The binder covers a largely nonpolar surface of β-strands, flanking helices and loops on its target, an energy-coupling factor ABC transporter ATP-binding protein from Micrococcaceae.

Target sequence: MPTVAEDIDLSLRRAAAVEGSALSGEQRLERIRELLRERGLEHLENQSVFTLSGGEKQLAALTSVLAARPQILLLDEPTTLLDLRNRARLLKHLESLDQMLVLSTHDLDLAASCDEAVIIHDGRLLAQGDAGQLVQQYRTWCAEGFPNEGASEDPDSSGGAHGR

Starting minibinder, 79 residues: MRIFSLELPEEFAEFLKGKKFLNVIRLKSDEKLSEEEKERLFKKAIKLFVKRKMKEKGLSGDGVDEYFEELEIFVFEFR

The predicted pose of the binder on its target:
Amino acid sequence: MPTVAEDIDLSLRRAAAVEGSALSGEQRLERIRELLRERGLEHLENQSVFTLSGGEKQLAALTSVLAARPQILLLDEPTTLLDLRNRARLLKHLESLDQMLVLSTHDLDLAASCDEAVIIHDGRLLAQGDAGQLVQQYRTWCAEGFPNEGASEDPDSSGGAHGR
Amino acid sequence: MRIFSLELPEEFAEFLKGKKFLNVIRLKSDEKLSEEEKERLFKKAIKLFVKRKMKEKGLSGDGVDEYFEELEIFVFEFR
């Protein structure tokens, strides 16, 4: 049963193996403590991952992934199971990151806060572009119906005449 | 929450510079996607974004499709 620190250490050791540059055990512990401190999780260092609250589990999991210093993070439905308090904590954390984030979400306020978006329906691209505009388009489709799946009719052709 | 990551060559990653979020909105009509299908959709979304940015800068985007066919996505799950 790993502690939070042990889980993060696995990610650090994975990253070191890929980079070919190993940190000593003492250096890794210092890095783990820094990562936890940055996220307000230092009190959880020696706690079992199985005893964490839902919000704590998500922040610890994010911390563990970030220890590997990924270029791009892909988050699948990051807010769906969160109450308002934990949603706010997660979003504040995500806003502080300098990695590119790719989200899959039905949380339309979160989606509208993104730079750009794609809308995929039944495995097909329906639209892509500015996230705010696409969220408005999505709301309209929810109220009035989605485009047909006809292969000869591309939703981008009807929307592309306006530019920007 | 499920977390994935991927690594891109520097020439593709450069087009992501300054972008914080790229949203993939999955419609409810097909709620049960396999993990492989979700990974494919993430790769497709990123590929389309890269091609769009290259087109905006006057670049051809040649080779992008082949790269994304072989791209590996690393999945992190925390239970």
């Amino acid at each position: 049963m790993p502690t939070v620190a042990e889980d993060i250490d696995l990610s650090l050791r994975r990253a070191a193996a890929v980079e070919g540059s190993a940190l000593s055990g003492e250096q890794r512990l210092e890095r783990i403590r820094e990562l936890l401190r940055e996220r307000g999780l230092e009190h959880l260092e020696n706690q079992s991952v199985f005893t964490l609250s839902g919000g704590e589990k998500q922040l610890a999991a994010l911390t563990s992934v970030l220890a590997a210093r990924p270029q791009i993070l892909l988050l699948d439905e990051p807010t769906t199971l969160l109450d308002l308090r934990n949603r706010a904590r997660l979003l504040k954390h995500l806003e502080s990151l300098d990695q590119m984030l790719v989200l899959s979400t039905h949380d339309l306020d979160l989606a509208a806060s993104c730079d750009e978006a794609v809308i995929i329906h039944d495995g097909r691209l329906l639209a892509q572009g500015d996230a705010g505009q696409l969220v408005q388009q999505y709301r309209t489709w929810c109220a009035e119906g989605f485009p047909n799946e006809g292969a000869s009719e591309d939703p981008d052709s009807s929307g592309g005449a306006h530019g920007r | 929450m499920r977390i994935f990551s991927l690594e891109l060559p520097e020439e593709f990653a450069e087009f992501l510079k300054g972008k914080k979020f790229l949203n993939v909105i999955r419609l409810k009509s097909d709620e049960k996607l396999s993990e492989e299908e979700k990974e494919r959709l993430f790769k497709k979304a990123i590929k389309l974004f890269v091609k769009r940015k290259m087109k905006e800068k006057g670049l051809s985007g040649d080779g992008v499709d082949e790269y994304f066919e072989e791209l590996e996505i690393f999945v992190f799950e925390f239970r």

All structures here are computed, so read every effect on binding as a prediction rather than a measurement. Each mutant is made from, and compared with, the reference: the best design so far, initially the starting binder.

Is the M1A mutant predicted to bind better than the reference?

Result: No, it is predicted to be poorer. The binder's N-terminal methionine rests against target Q58, P78 and L90. Alanine only grazes this area, probably too short to fill it.

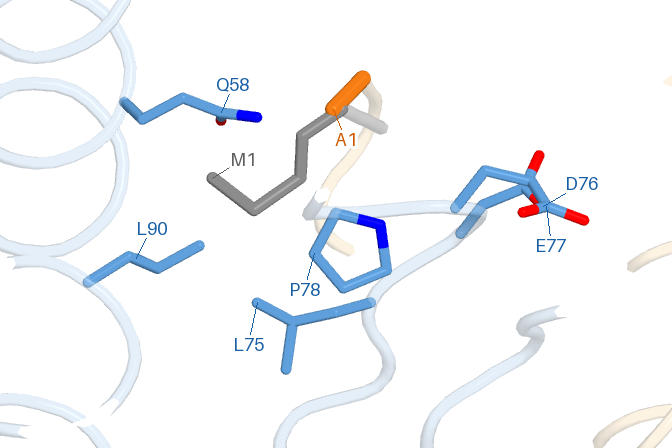
M1A near target Q58, P78 and L90, with the old side chain gray, the new one orange and target residues blue. Here and below, any dashes link polar atoms that lie close in one sampled model; only those that persist from model to model count as bonds in the text.

Is predicted binding lower or higher after F42R?

Result: Much lower. From the binder's second helix, F42 covers target L74, D76, V102 and S104. The mutant cannot be placed reliably, so its contacts are unknown, but burying a charge on this mostly nonpolar patch is likely costly.

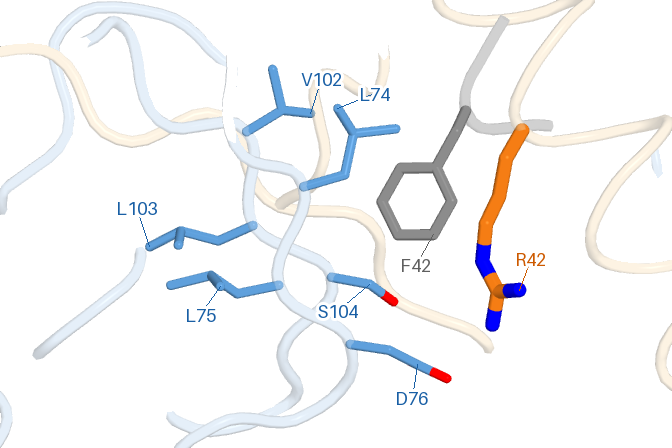
F42R, overlaid on the earlier pose, with target L74, D76, V102 and S104.

What happens to predicted affinity when F78L is introduced?

Result: It holds about steady. Near the binder's C-terminus, F78 touches target D7, V49, K57, A60 and A61. Leucine keeps only A61, suggesting that the ring's wider reach adds little.

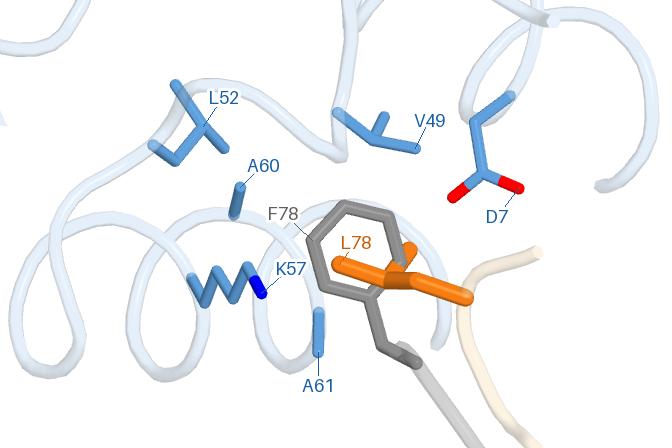
F78L with target D7, V49, K57, A60 and A61.

Weaker or stronger in the model: the binder with I25Y?

Result: Neither. I25, in the binder's second strand, forms backbone hydrogen bonds with target V118 and I120 and lies against I119 and Y138. Tyrosine gives these up and merely brushes S104 and I120. The contacts do not explain the tie.

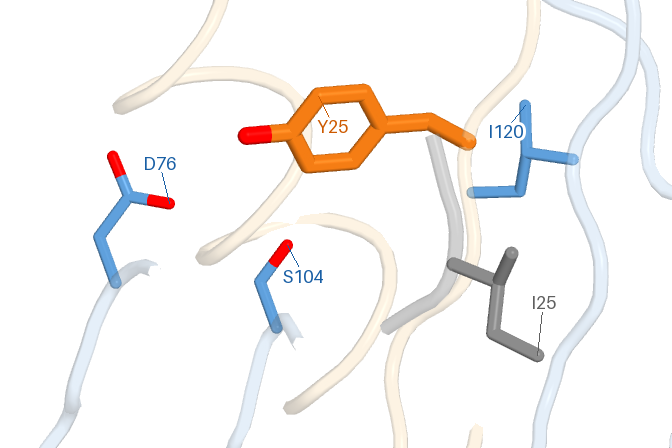
I25Y with target D76, S104 and I120, the old binder overlaid on the new pose.

Is the N23V mutant expected to outperform the reference?

Result: Yes, it is the better predicted binder and becomes the reference. N23, also in the second strand, sits among target A111, C114 and A117, its backbone bonded to E116 and V118. With valine the pose shifts: the backbone pairs with target L103 and the side chain meets V118. Removing a polar amide from nonpolar surroundings may help.

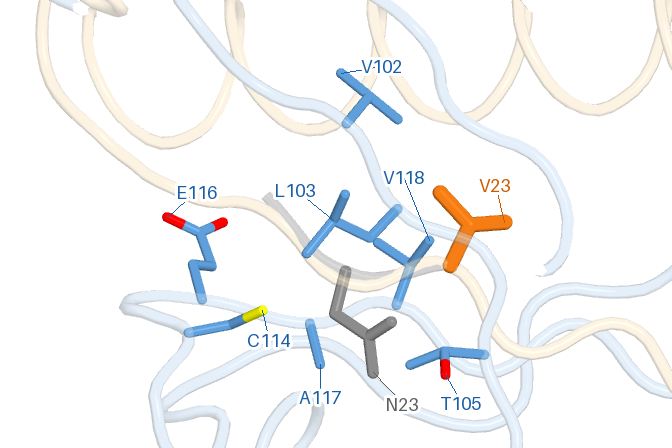
N23V with target L103, C114, A117 and V118.

Does V23A leave predicted binding lower or higher?

Result: Higher, and this edit is carried forward. The pose shifts again, and alanine trades valine's contacts for those asparagine had, including the backbone bonds to target E116 and V118. Its methyl group plausibly fits among A111, C114 and A117 without valine's bulk or asparagine's polarity.

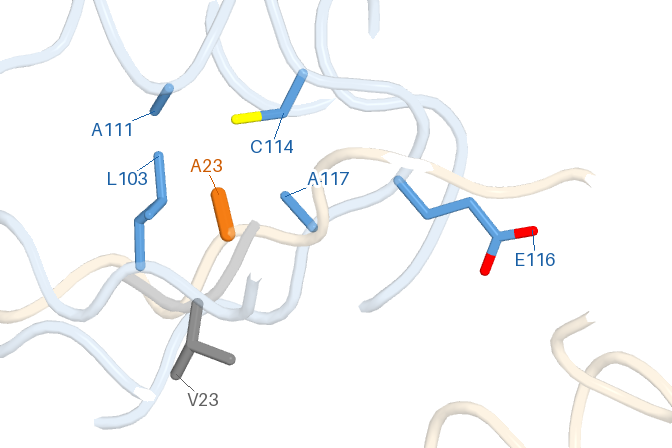
V23A with target A111, C114, E116 and A117, the old binder overlaid on the new pose.

How does predicted affinity respond to M1Y?

Result: It falls sharply. The binder's M1 now contacts target Q58, L75 and P78, and tyrosine loses L75. A rigid ring may fit less well than flexible methionine, though that loss hardly explains so large a drop.

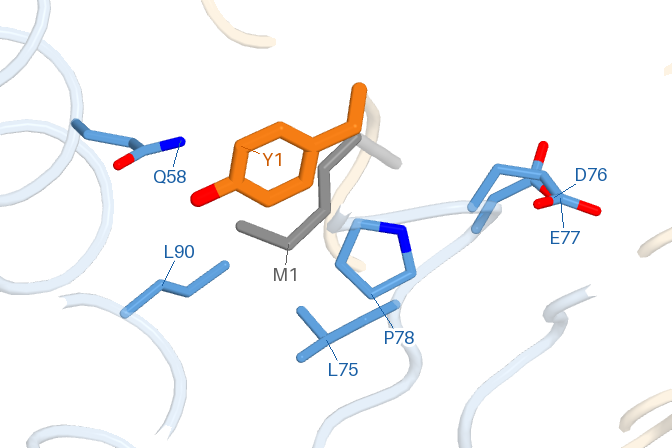
M1Y with target Q58, L75 and P78.

Weaker or stronger, as predicted: the binder with D30Y?

Result: Much weaker. In a binder loop, D30 touches target H121 and hydrogen-bonds to the backbone of D122, despite their like charges. Tyrosine instead bonds to target D76 and S104, while binder K20 and F21 lose hydrogen bonds. The relocated side chain may disturb how the binder sits.

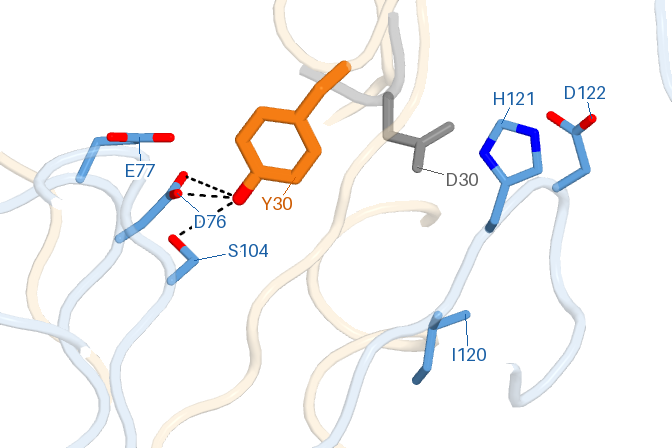
D30Y with target D76, S104, H121 and D122.

Does A45D make a better predicted binder than the reference?

Result: No, a far poorer one. A45, in the binder's second helix, lightly touches target V118. The mutant has no dependable modeled pose; a carboxylate is probably unwelcome beside this nonpolar side chain.

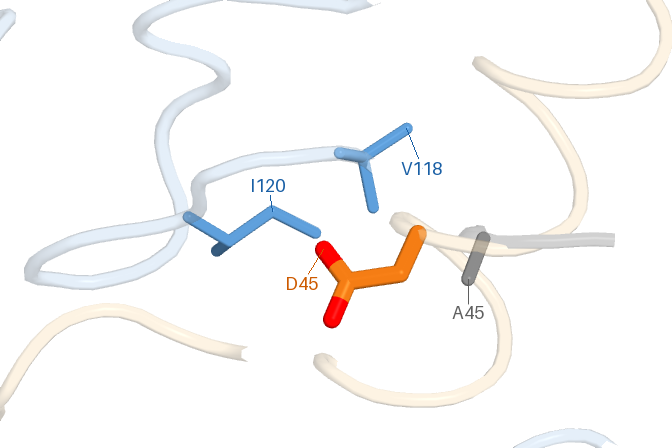
A45D, overlaid on the earlier pose, with target V118 and I120.

Is computed binding lower or higher after K28M?

Result: Lower. Neither side chain at this binder loop position keeps a consistent contact with the target. Elsewhere, binder K20 loses touch with target E95, and binder L48 with target V118, but the cause is unclear.

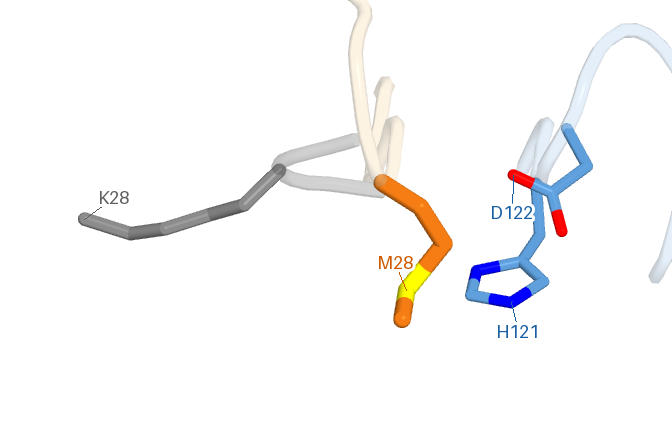
K28M near target H121 and D122, the old binder overlaid on the new pose.

What happens to expected affinity with A23Y?

Result: It falls steeply. Tyrosine leaves alanine's niche among target A111, C114 and A117 for V102, S104 and V118, and its backbone bonds to L103 instead of E116 and V118. Valine makes a similar backbone switch and also trails alanine, so the much larger ring probably overcrowds the site.

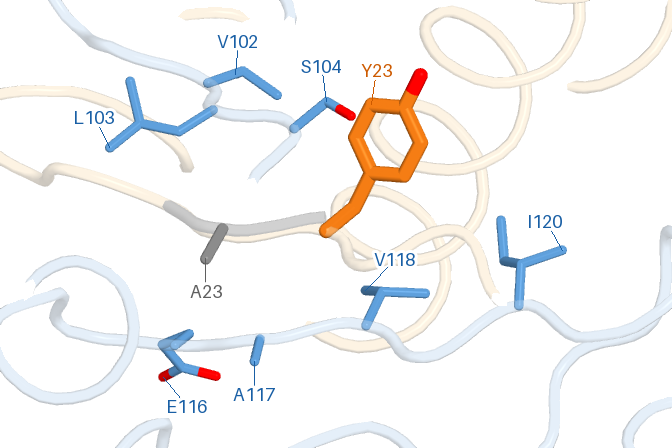
A23Y with target V102, L103, S104, A117 and V118.

Weaker or stronger in prediction: the binder with F21K, L22A and K38M together?

Result: Stronger, and all three enter the reference. In the binder's second strand, K21 gives up phenylalanine's contacts with target L94, E95 and L103 but adds a hydrogen bond to S113. A22 keeps its backbone bonds to target L101 and L103 while shedding leucine's side-chain contacts. In the second helix, M38 still touches target D76 without lysine's salt bridge; binder R2 gains a bridge to D76 and binder R26 loses one. No single edit can be credited.

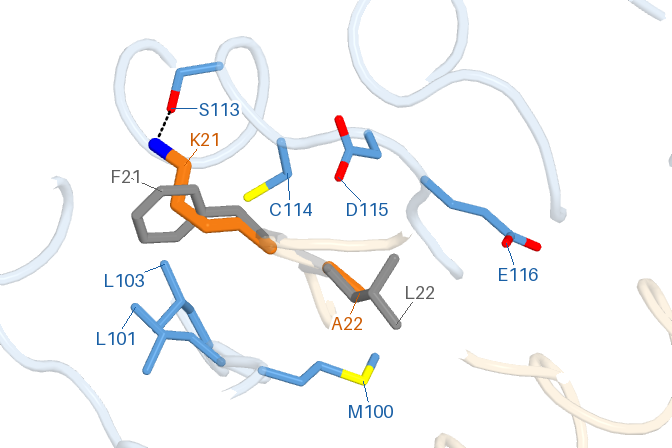
F21K and L22A with target L101, L103, S113 and D115.

Is the mutant combining M1H, S5L and I25W predicted to beat the reference?

Result: No, it is predicted to be poorer. Binder H1 exchanges target Q58, L75 and P78 for L82 and a hydrogen bond to the T80 backbone. In the first strand, L5 lies against target V65 and P70, where serine makes only glancing contact. W25 retains isoleucine's contacts and adds target L108, L134 and V135. Given M1A and M1Y, losing methionine is a plausible cause, but the effects cannot be separated.

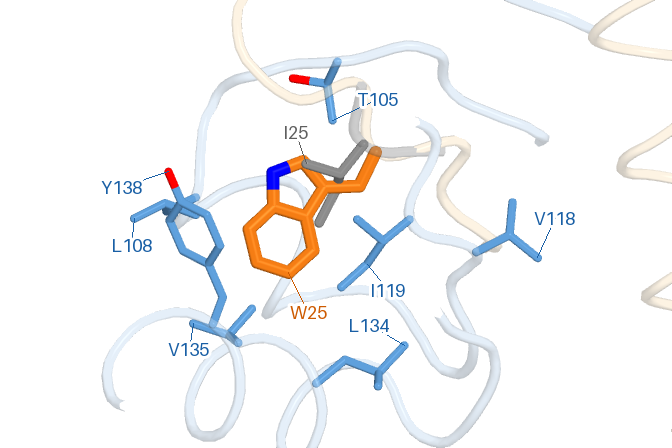
I25W with target L108, I119, L134, V135 and Y138.

Does modeled binding end up lower or higher with L6F?

Result: Lower. Both side chains contact target I72 and L74, but the first-strand backbone bond from binder position 6 to I72 disappears, and binder S5 bonds there instead. The larger ring may distort the strand pairing.

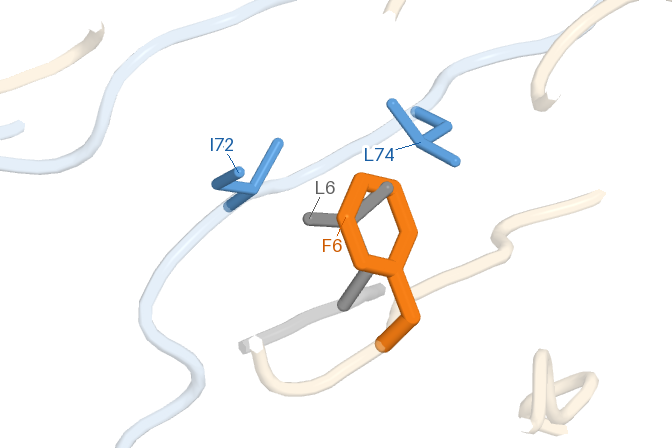
L6F with target I72 and L74.

What does F76K do to predicted affinity?

Result: Affinity stays about level. From the binder's third strand, lysine preserves phenylalanine's contact with target V65 and adds a salt bridge to D7. That bridge may only compensate for the lost ring.

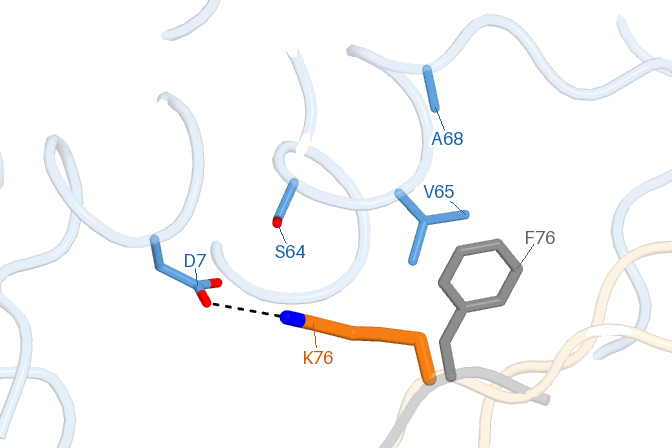
F76K with target D7 and V65.

Weaker or stronger by computation: the binder with L27F?

Result: Neither. In the binder loop after the second strand, phenylalanine keeps leucine's backbone bonds and its contacts with target H121, L126, Y138 and F146, but loses I119 and W141. This aromatic-rich site seems to accept either nonpolar shape.

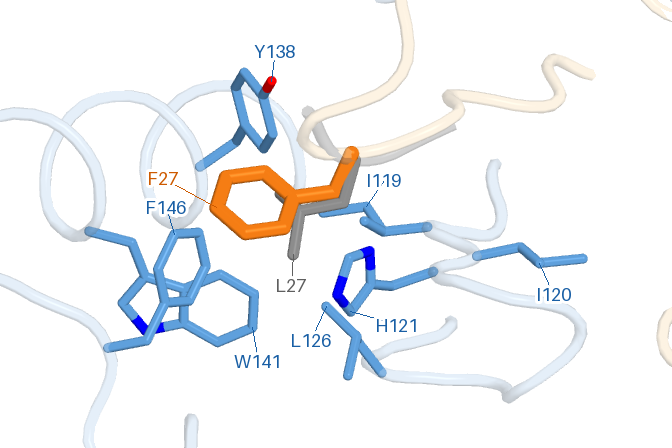
L27F with target I119, H121, L126, Y138, W141 and F146.

The best design carries F21K, L22A, N23A and K38M. It is predicted to bind far better than the start, with a confidently modeled interface.

Final sequence: MRIFSLELPEEFAEFLKGKKKAAVIRLKSDEKLSEEEMERLFKKAIKLFVKRKMKEKGLSGDGVDEYFEELEIFVFEFR

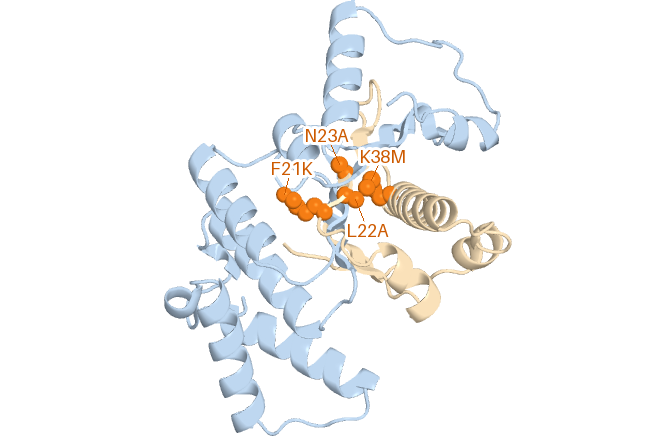
The final complex, with the target pale blue, the binder pale orange and side chains that differ from the start as orange spheres.

For this target, the predictions favor a binder anchored by backbone pairing: positions 2, 4 and 6 along target I72 to D76, and positions 20 to 27 along target L101 to T105 and D115 to H121. Among binder side chains, they favor small, nonpolar alanine at 23, flexible methionine at 1, leucine over phenylalanine at 6, and the helix's F42 and A45 against the target's nonpolar strands. K21, A22 and M38 are supported only as a set, while K28 and D30 are worth keeping for less clear reasons.

Binder positions 25, 27, 76 and 78 each tolerate a substitution without predicted gain. The predictions argue most strongly against arginine at 42, aspartate at 45 and tyrosine at 1, 23 or 30.